# Mutations in a nanobody directed at an anti-sigma B factor antagonist

The target is the anti-sigma B factor antagonist from Rhodospirillaceae.

Target sequence: MILKQQDNTAVVHLSGALTHTAFGRFNDVLDHMRATGAQSYVLDLAEVPFIDSSGIGMLLMSQEVAEQRECSLTLRCVEPAVWSILEQAHVTELFVLEDGRTSEAA

Starting nanobody, numbered sequentially along the chain: QVQLVESGGGSVQAGGSLRLSCAASGTVYLIRAVGWFRQAPGKEREGVAALRVRSGKTYYADSVKGRFTVSLDNAKNTVYLQMNSLKPEDTALYYCAALFRASRRLLDPNEYQYWGQGTQVTVSA

In silico complex, binder last:
């Protein structure tokens, strides 16, 4: 996990499968989001090849942190397989994709 | 998917009051914010007031601060806009809108995903 901040935007680079085994490391992500003072967050999923229901829950928790800090949250570089899982779970309307559009691969 | 229905619009003399209602149905538990917007003829839609559902925090355009109050009745899934000390420049079609995503710009109409059809407010001099 790598956090970078530029122009009041914090970018978090996620890696590996987002499943229940990632929960401990994802809590570190949430703590860093709370600490940054950013006005917007980007979660970069370029290195995330797979997500399950636990991983969807982790993304939803990141949305809750953004809400508590009154910030926006954007998902970036979502692989087609991961996007398909989000679509089948009917959660895509809960997230902003890069450029503010849904349904397009990067 | 939510449906939003505004009510409470009408005609009133300057200095008067109106209370608008926005009733939400559908997947209302996903709503993170509700905003009130208005559009006068020939003008762009502008944010008036907004409320973060979970924190209860409210936001107002400078032109309405101290005169308008937004509030939420969770039991009825209804957001209200109390409009006091109305002025002719408040005349507009008023819309409520809902947002499912975290956002920092709650008075920006471009942030909102679901919209009602609007209710007319007319304030005569």
């Amino acid at each position: 996990m790598i956090l970078k901040q530029q122009d009041n935007t914090a970018v978090v680079h996620l890696s590996g499968a987002l499943t229940h085994t990632a929960f401990g490391r994802f809590n570190d992500v949430l703590d860093h989001m709370r600490a940054t003072g950013a006005q917007s967050y980007v979660l970069d999923l370029a290195e995330v090849p797979f997500i399950d229901s636990s991983g969807i829950g982790m993304l939803l928790m990141s949305q809750e942190v953004a809400e508590q800090r009154e910030c926006s949250l954007t998902l970036r570089c979502v692989e087609p397989a991961v996007w398909s899982i989000l679509e089948q779970a009917h959660v895509t309307e809960l997230f902003v994709l890069e450029d503010g559009r849904t349904s397009e691969a990067a | 998917q939510v449906q939003l229905v505004e009510s409470g619009g009408g005609s009133v003399q300057a200095g008067g009051s109106l209370r608008l209602s926005c009733a939400a149905s559908g997947t209302v538990y996903l709503i993170r914010a509700v905003g009130w917007f208005r559009q006068a003829p020939g003008k762009e839609r502008e944010g008036v007031a907004a409320l973060r559902v979970r924190s209860g925090k409210t936001y107002y355009a400078d032109s309405v601060k101290g005169r308008f109050t937004v509030s939420l009745d969770n039991a009825k899934n209804t957001v209200y806009l109390q409009m006091n000390s109305l002025k002719p420049e408040d005349t507009a079609l008023y819309y409520c809108a809902a947002l499912f995503r975290a956002s920092r710009r709650l008075l920006d109409p471009n942030e909102y995903q679901y919209w009602g059809q609007g209710t007319q407010v007319t304030v005569s001099a």

All structures and changes in binding described here come from computation, not experiment.

## Asparagine in place of Arg52, arginine in place of Tyr114

The first candidate gives the nanobody Asn52 and Arg114, and by the score it is far inferior to the starting design, which remains the template (the best design so far). Arg52, in CDR2, forms a salt bridge with target Glu67 and lies against Glu70, while Tyr114, in CDR3, hydrogen-bonds to target Glu93. Asparagine lacks arginine's charge and reach, but the candidate has no reliable pose, and either mutation could be responsible.

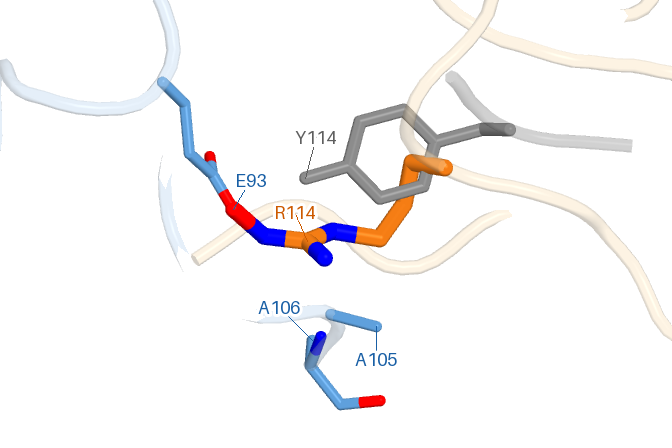
Arginine in place of Tyr114 near target Glu93, with the old side chain gray, the new one orange and target residues blue. In every panel, a dashed line is a polar contact in that particular model; some don't hold up in repeat predictions, and the text doesn't count them.

## Tryptophan in place of Tyr59, leucine in place of Tyr114

Introducing Trp59 and Leu114 is predicted to weaken binding greatly. The template's tyrosines hydrogen-bond to target glutamates, Tyr59 to Glu70 and Tyr114 to Glu93. Both replacements lack the hydroxyl group, though with the complex left uncertain their effects cannot be separated.

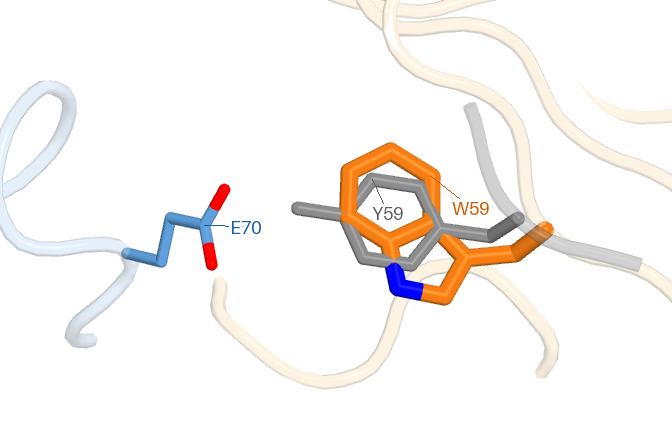
Tryptophan in place of Tyr59, beside target Glu70.

## Tyrosine in place of Arg54, glycine in place of Arg101

A candidate carrying Tyr54 and Gly101 is far inferior by the score. The nanobody's Arg54 pairs with Glu64 on a target helix, and its Arg101 rests against target Leu94 and Val96. No dependable binding mode emerges, plausibly because tyrosine cannot form the salt bridge, glycine has no side chain to cover the hydrophobic residues, or both.

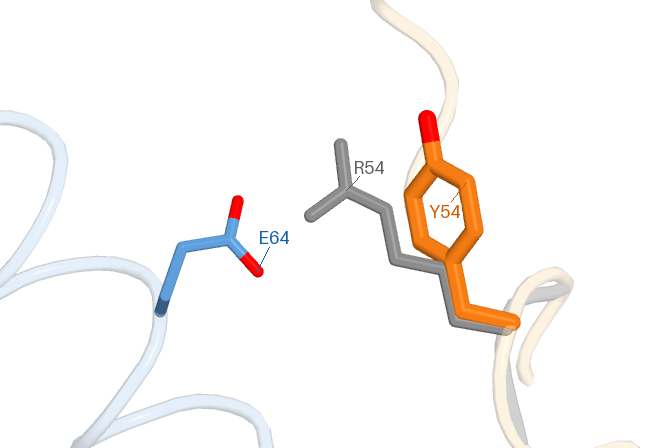
Tyrosine in place of Arg54 near target Glu64, with the variant overlaid on the template's pose.

## Tyrosine in place of Leu30, leucine in place of Tyr114

With Tyr30 and Leu114, predicted binding is much weaker. Leu30, in CDR1, makes a hydrophobic contact with target Leu94 that a larger ring might disturb, and Leu114 again cannot hydrogen-bond to Glu93. The candidate cannot be placed with confidence, so both explanations remain open.

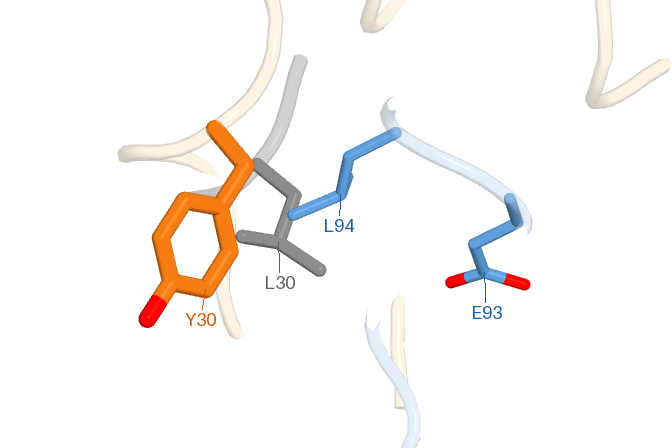
Tyrosine in place of Leu30, near target Glu93 and Leu94.

## Phenylalanine in place of Leu30, proline in place of Tyr114

Combining Phe30 with Pro114 leaves the nanobody far inferior by the score. Phenylalanine keeps a nonpolar group available to target Leu94, whereas proline removes the hydroxyl that meets Glu93 and constrains the base of CDR3. The pose is unreliable, and since Tyr114 changes too, the result does not establish whether position 30 tolerates a ring.

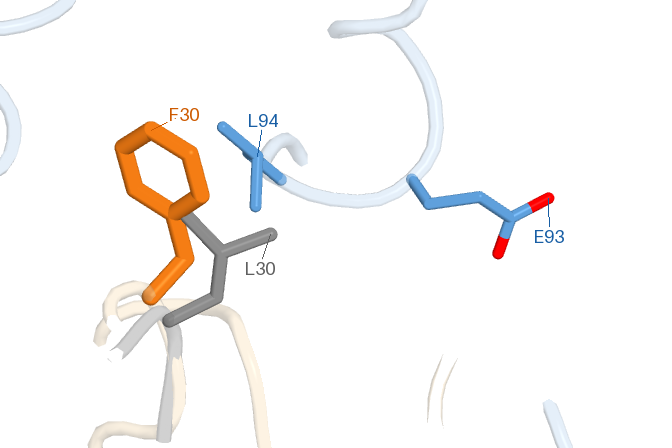
Phenylalanine in place of Leu30, near target Glu93 and Leu94.

## Phenylalanine in place of Ala102

The single mutation to Phe102 is predicted to weaken binding severely. In the template, Ala102 of CDR3 nestles against Gln63, Ala66 and Glu67 of a target helix, and its backbone hydrogen-bonds to Gln63. The candidate has no convincing pose, which suggests that this site has too little room for an aromatic ring.

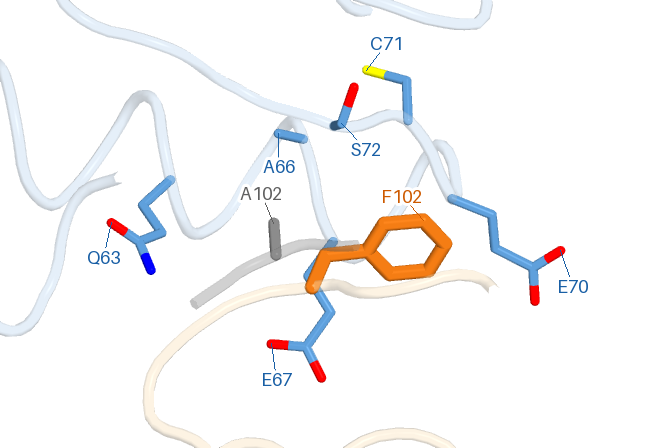
Phenylalanine in place of Ala102, among target Gln63, Ala66, Glu67 and nearby residues.

## Glycine in place of Arg101, leucine in place of Ala102

By the score, the candidate with Gly101 and Leu102 is far inferior. Its position on the target is unresolved. Glycine gives up the side chain that lies against target Leu94 and Val96, while leucine may crowd the helix where alanine fits, and either could suffice.

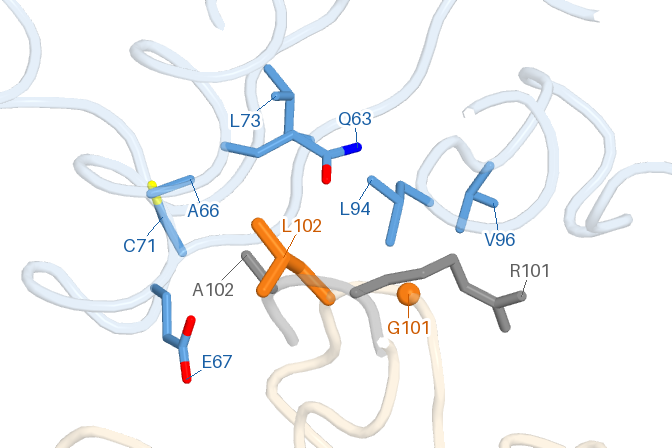
Glycine in place of Arg101 and leucine in place of Ala102, with target residues including Gln63, Ala66, Glu67, Leu94 and Val96.

## Glycine in place of Ala102

Gly102 alone is also predicted to weaken binding greatly, and it yields no trustworthy complex. Glycine removes the methyl group facing target Gln63, Ala66 and Glu67 and makes the loop more flexible. Together with the phenylalanine result, this suggests that the site needs a compact side chain, a restrained backbone, or both.

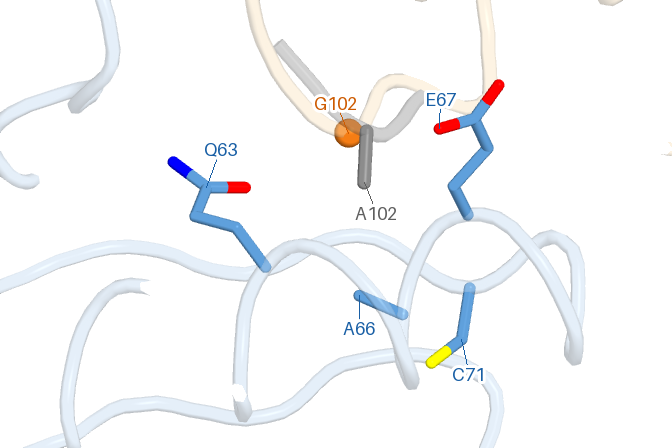
Glycine in place of Ala102, near target Gln63, Ala66, Glu67 and Cys71.

## Glycine in place of Ser103, asparagine in place of Tyr112

The pairing of Gly103 with Asn112 is far inferior by the score. The nanobody's Ser103 forms a main-chain hydrogen bond with the backbone of target Cys71, which glycine could in principle keep, and Tyr112 has no persistent contact with the target. These contacts do not explain the loss of a reliable pose, although CDR3 may hold its shape less well.

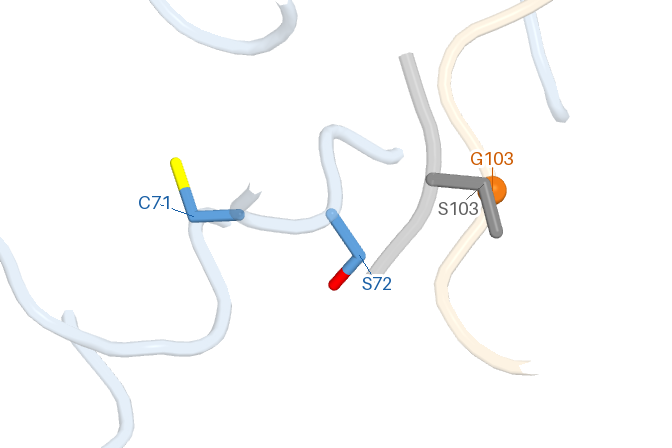
Glycine in place of Ser103, beside target Cys71 and Ser72.

## Isoleucine in place of Tyr114

Changing only Tyr114 of the nanobody, to isoleucine, greatly weakens predicted binding. Isoleucine cannot supply the hydrogen bond to target Glu93, and no credible pose is found. The tyrosine probably matters through that bond or through its ring's support of CDR3, and its loss could account for every earlier candidate mutated here.

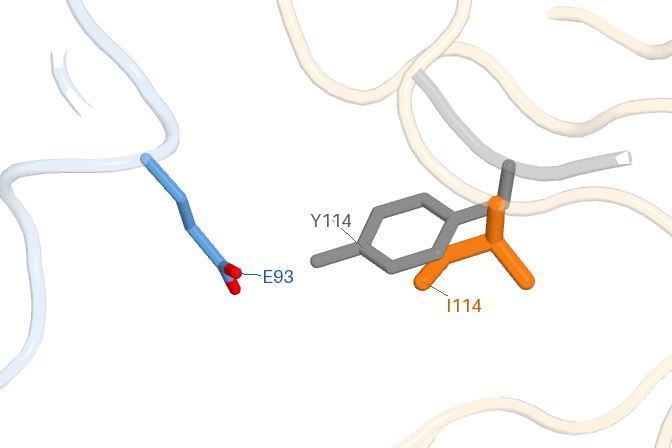
Isoleucine in place of Tyr114, near target Glu93.

## Proline in place of Ala102

The candidate with Pro102 is superior by the score and becomes the template. Proline keeps alanine's contacts with target Gln63, Ala66 and Glu67, but it has no backbone NH, and the hydrogen bond to Gln63 disappears. The nanobody's Lys57 also stops lying against target Glu70, though their salt bridge survives. The compact ring probably fills the site and stiffens the loop enough to outweigh these losses.

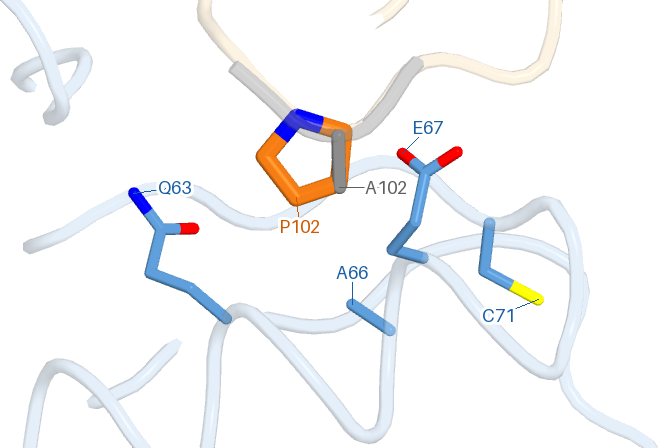
Proline in place of Ala102, near target Gln63, Ala66, Glu67 and Cys71.

## Asparagine in place of Tyr59

Asn59 leaves predicted binding essentially unchanged, so the template keeps its tyrosine. In this template Tyr59 only grazes target Glu70, and the shorter asparagine makes no lasting contact. The position appears to contribute little in this setting.

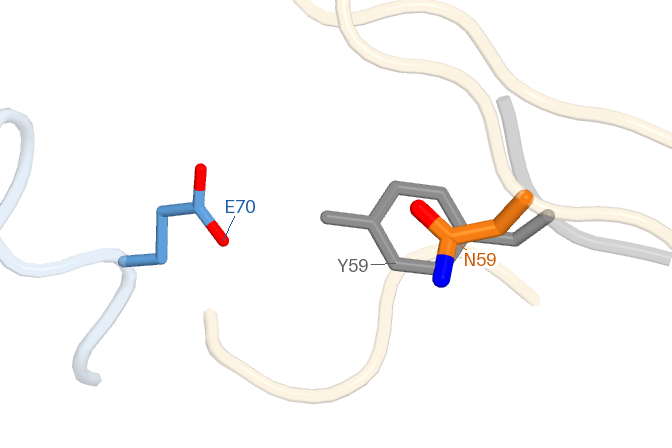
Asparagine in place of Tyr59, near target Glu70.

## Tyrosine in place of Arg54, aspartate in place of Tyr59

Together, Tyr54 and Asp59 are predicted to weaken binding greatly. The first removes the salt bridge to target Glu64, and the second puts a negative charge near target Glu70. Both plausibly make CDR2 less suited to this acidic surface, but the pose is uncertain and neither mutation is tested alone.

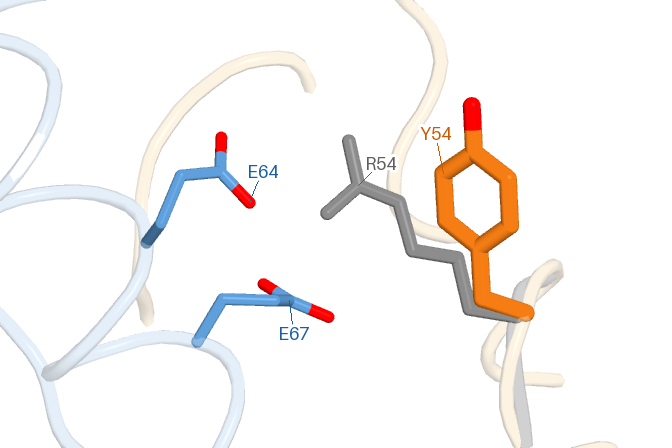
Tyrosine in place of Arg54 near target Glu64 and Glu67, with the variant overlaid on the template's pose.

## Alanine in place of Ser103, tyrosine in place of Gln113

A nanobody with Ala103 and Tyr113 is inferior by the score. Ala103 brushes target Glu70, Cys71 and Ser72, just as serine does in the current template. Tyr113, however, loses the glutamine's hydrogen bond to the backbone of target Glu93 without gaining a stable contact, and the nanobody's Arg101 no longer rests on target Leu94. The contacts point toward position 113, without excluding an effect of Ala103.

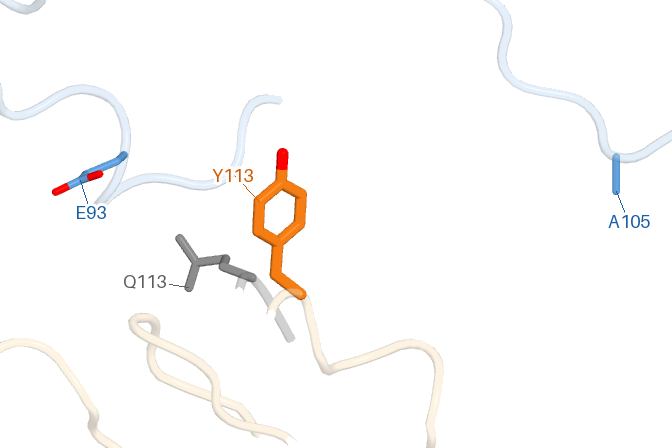
Tyrosine in place of Gln113, near target Glu93 and Ala105.

## Tyrosine in place of Arg52, valine in place of Phe100

Predicted binding weakens sharply with Tyr52 and Val100. In the current template, Arg52 lies along target Glu70 and forms a salt bridge with it, while Phe100 covers target Glu93 and Leu94. Tyrosine forfeits the charge and valine has a shorter reach, but without a dependable pose the loss cannot be assigned to either.

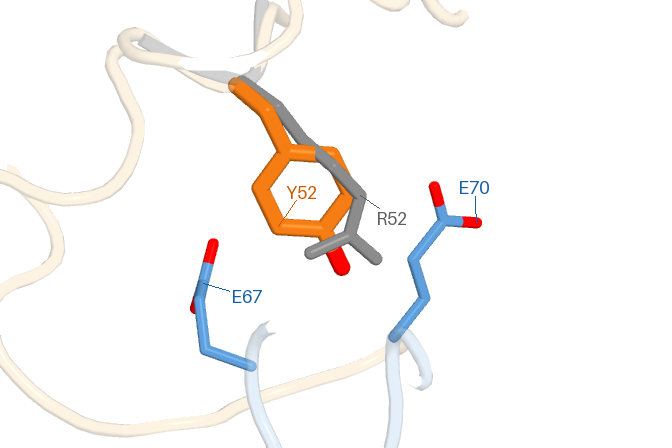
Tyrosine in place of Arg52, near target Glu67 and Glu70.

## Threonine in place of both Pro102 and Arg104

The candidate with Thr102 and Thr104 is far inferior by the score. It gives up the proline seated against target Gln63, Ala66 and Glu67, along with the arginine touching target Gln39, and its placement is unclear. A polar, branched residue may fit poorly at the sensitive position 102, although Thr104 could contribute.

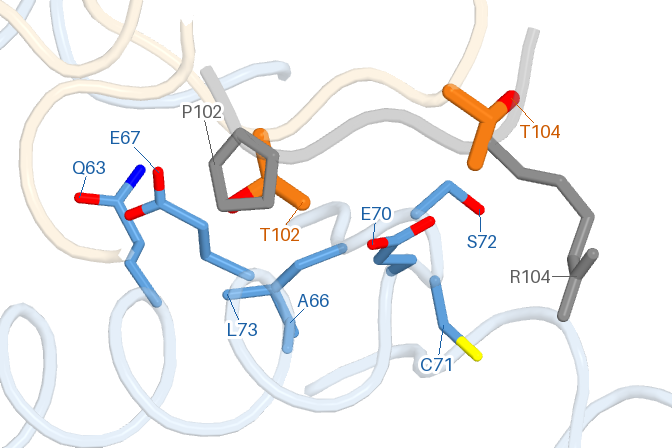
Threonine in place of Pro102 and Arg104, with target Gln63, Ala66, Glu67 and Glu70 through Leu73.

## Arginine in place of Lys57, valine in place of Arg101

Arg57 and Val101 together are predicted to strengthen binding, and both pass into the template. Arg57 preserves lysine's salt bridge with target Glu70. Val101 touches target Leu94, Phe95 and Val96, as Arg101 does in the preceding template, while the nanobody's Phe100 loses contact with Leu94. Valine may suit this hydrophobic patch because it covers it without bringing a charge, though the gain belongs to the pair.

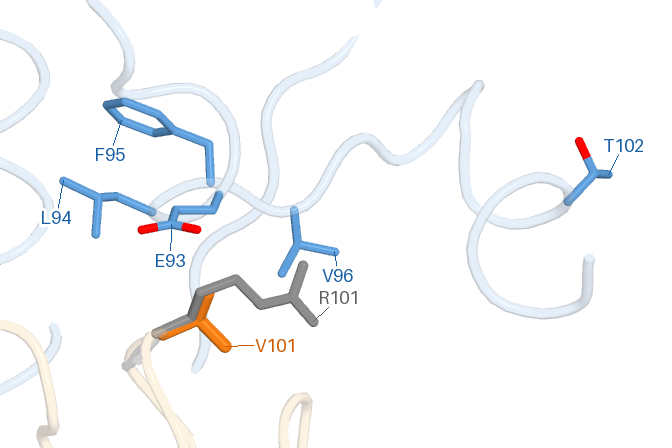
Valine in place of Arg101, with target Glu93, Leu94, Phe95, Val96 and Thr102.

## Leucine in place of Phe100, proline in place of Arg104

With Leu100 and Pro104, the candidate is superior by the score, and both mutations are kept. Leucine retains the contact with target Glu93. Proline exchanges arginine's contact with target Gln39 for packing against Cys71 and Ser72, while the nanobody's Val101 loses touch with target Phe95. The new packing and a stiffer CDR3 may explain the gain, but Leu100 may share in it.

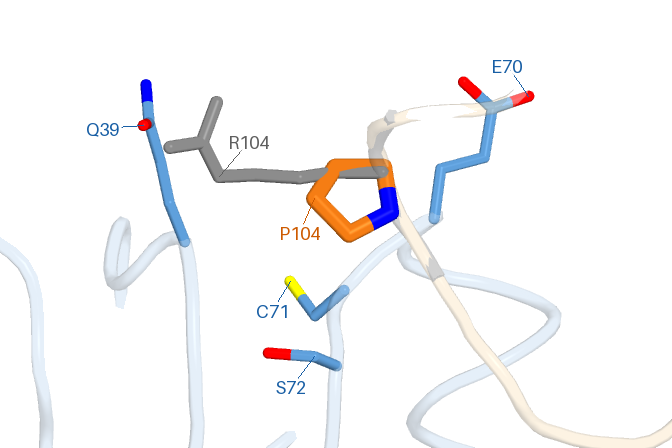
Proline in place of Arg104, near target Gln39, Glu70, Cys71 and Ser72.

## The resulting design

The best design overall carries Arg57, Leu100, Val101, Pro102 and Pro104. It is far superior to the starting nanobody by the score, and its interface is predicted with confidence.

Final sequence: QVQLVESGGGSVQAGGSLRLSCAASGTVYLIRAVGWFRQAPGKEREGVAALRVRSGRTYYADSVKGRFTVSLDNAKNTVYLQMNSLKPEDTALYYCAALLVPSPRLLDPNEYQYWGQGTQVTVSA

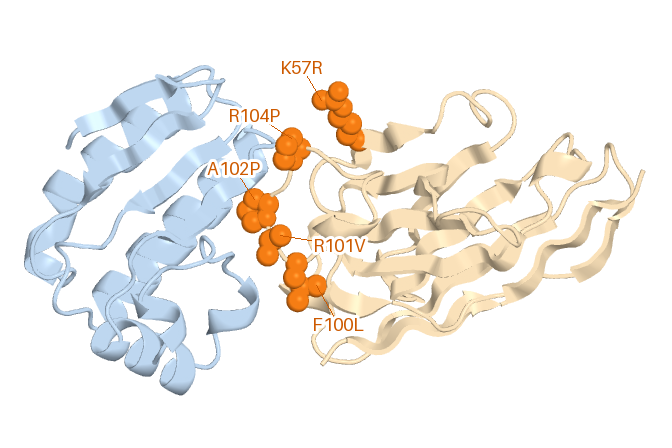
The final complex, with the target pale blue, the nanobody pale orange and the side chains that differ from the start as orange spheres.

## What the target wants from a binder

The predictions favor long, positively charged side chains facing the target's acidic surface. In the final model, the nanobody's Arg32 pairs with target Glu64 and Glu67, Arg52 with Glu67 and Glu70, Arg54 with Glu64, and Arg57 with Glu70. Tyr59 hydrogen-bonds to Glu70 here, although asparagine serves about as well in an earlier template.

Alongside these charges, the predictions favor compact nonpolar residues. Pro102 against target Gln63, Ala66 and Glu67 is the only gain traced to a single mutation. Leu30 and Val101 cover target Leu94, with Val101 also reaching Val96, while Leu100 meets Glu93 and Pro104 meets Cys71 and Ser72. Tyr114, hydrogen-bonded to target Glu93, is worth preserving.

The clearest things to avoid are phenylalanine or glycine at nanobody position 102 and isoleucine at 114, each predicted to weaken binding greatly on its own. Paired mutations also argue, less directly, against removing the charge at 52 or 54, placing an acid at 59, reducing 101 to glycine, or putting tyrosine in place of Gln113.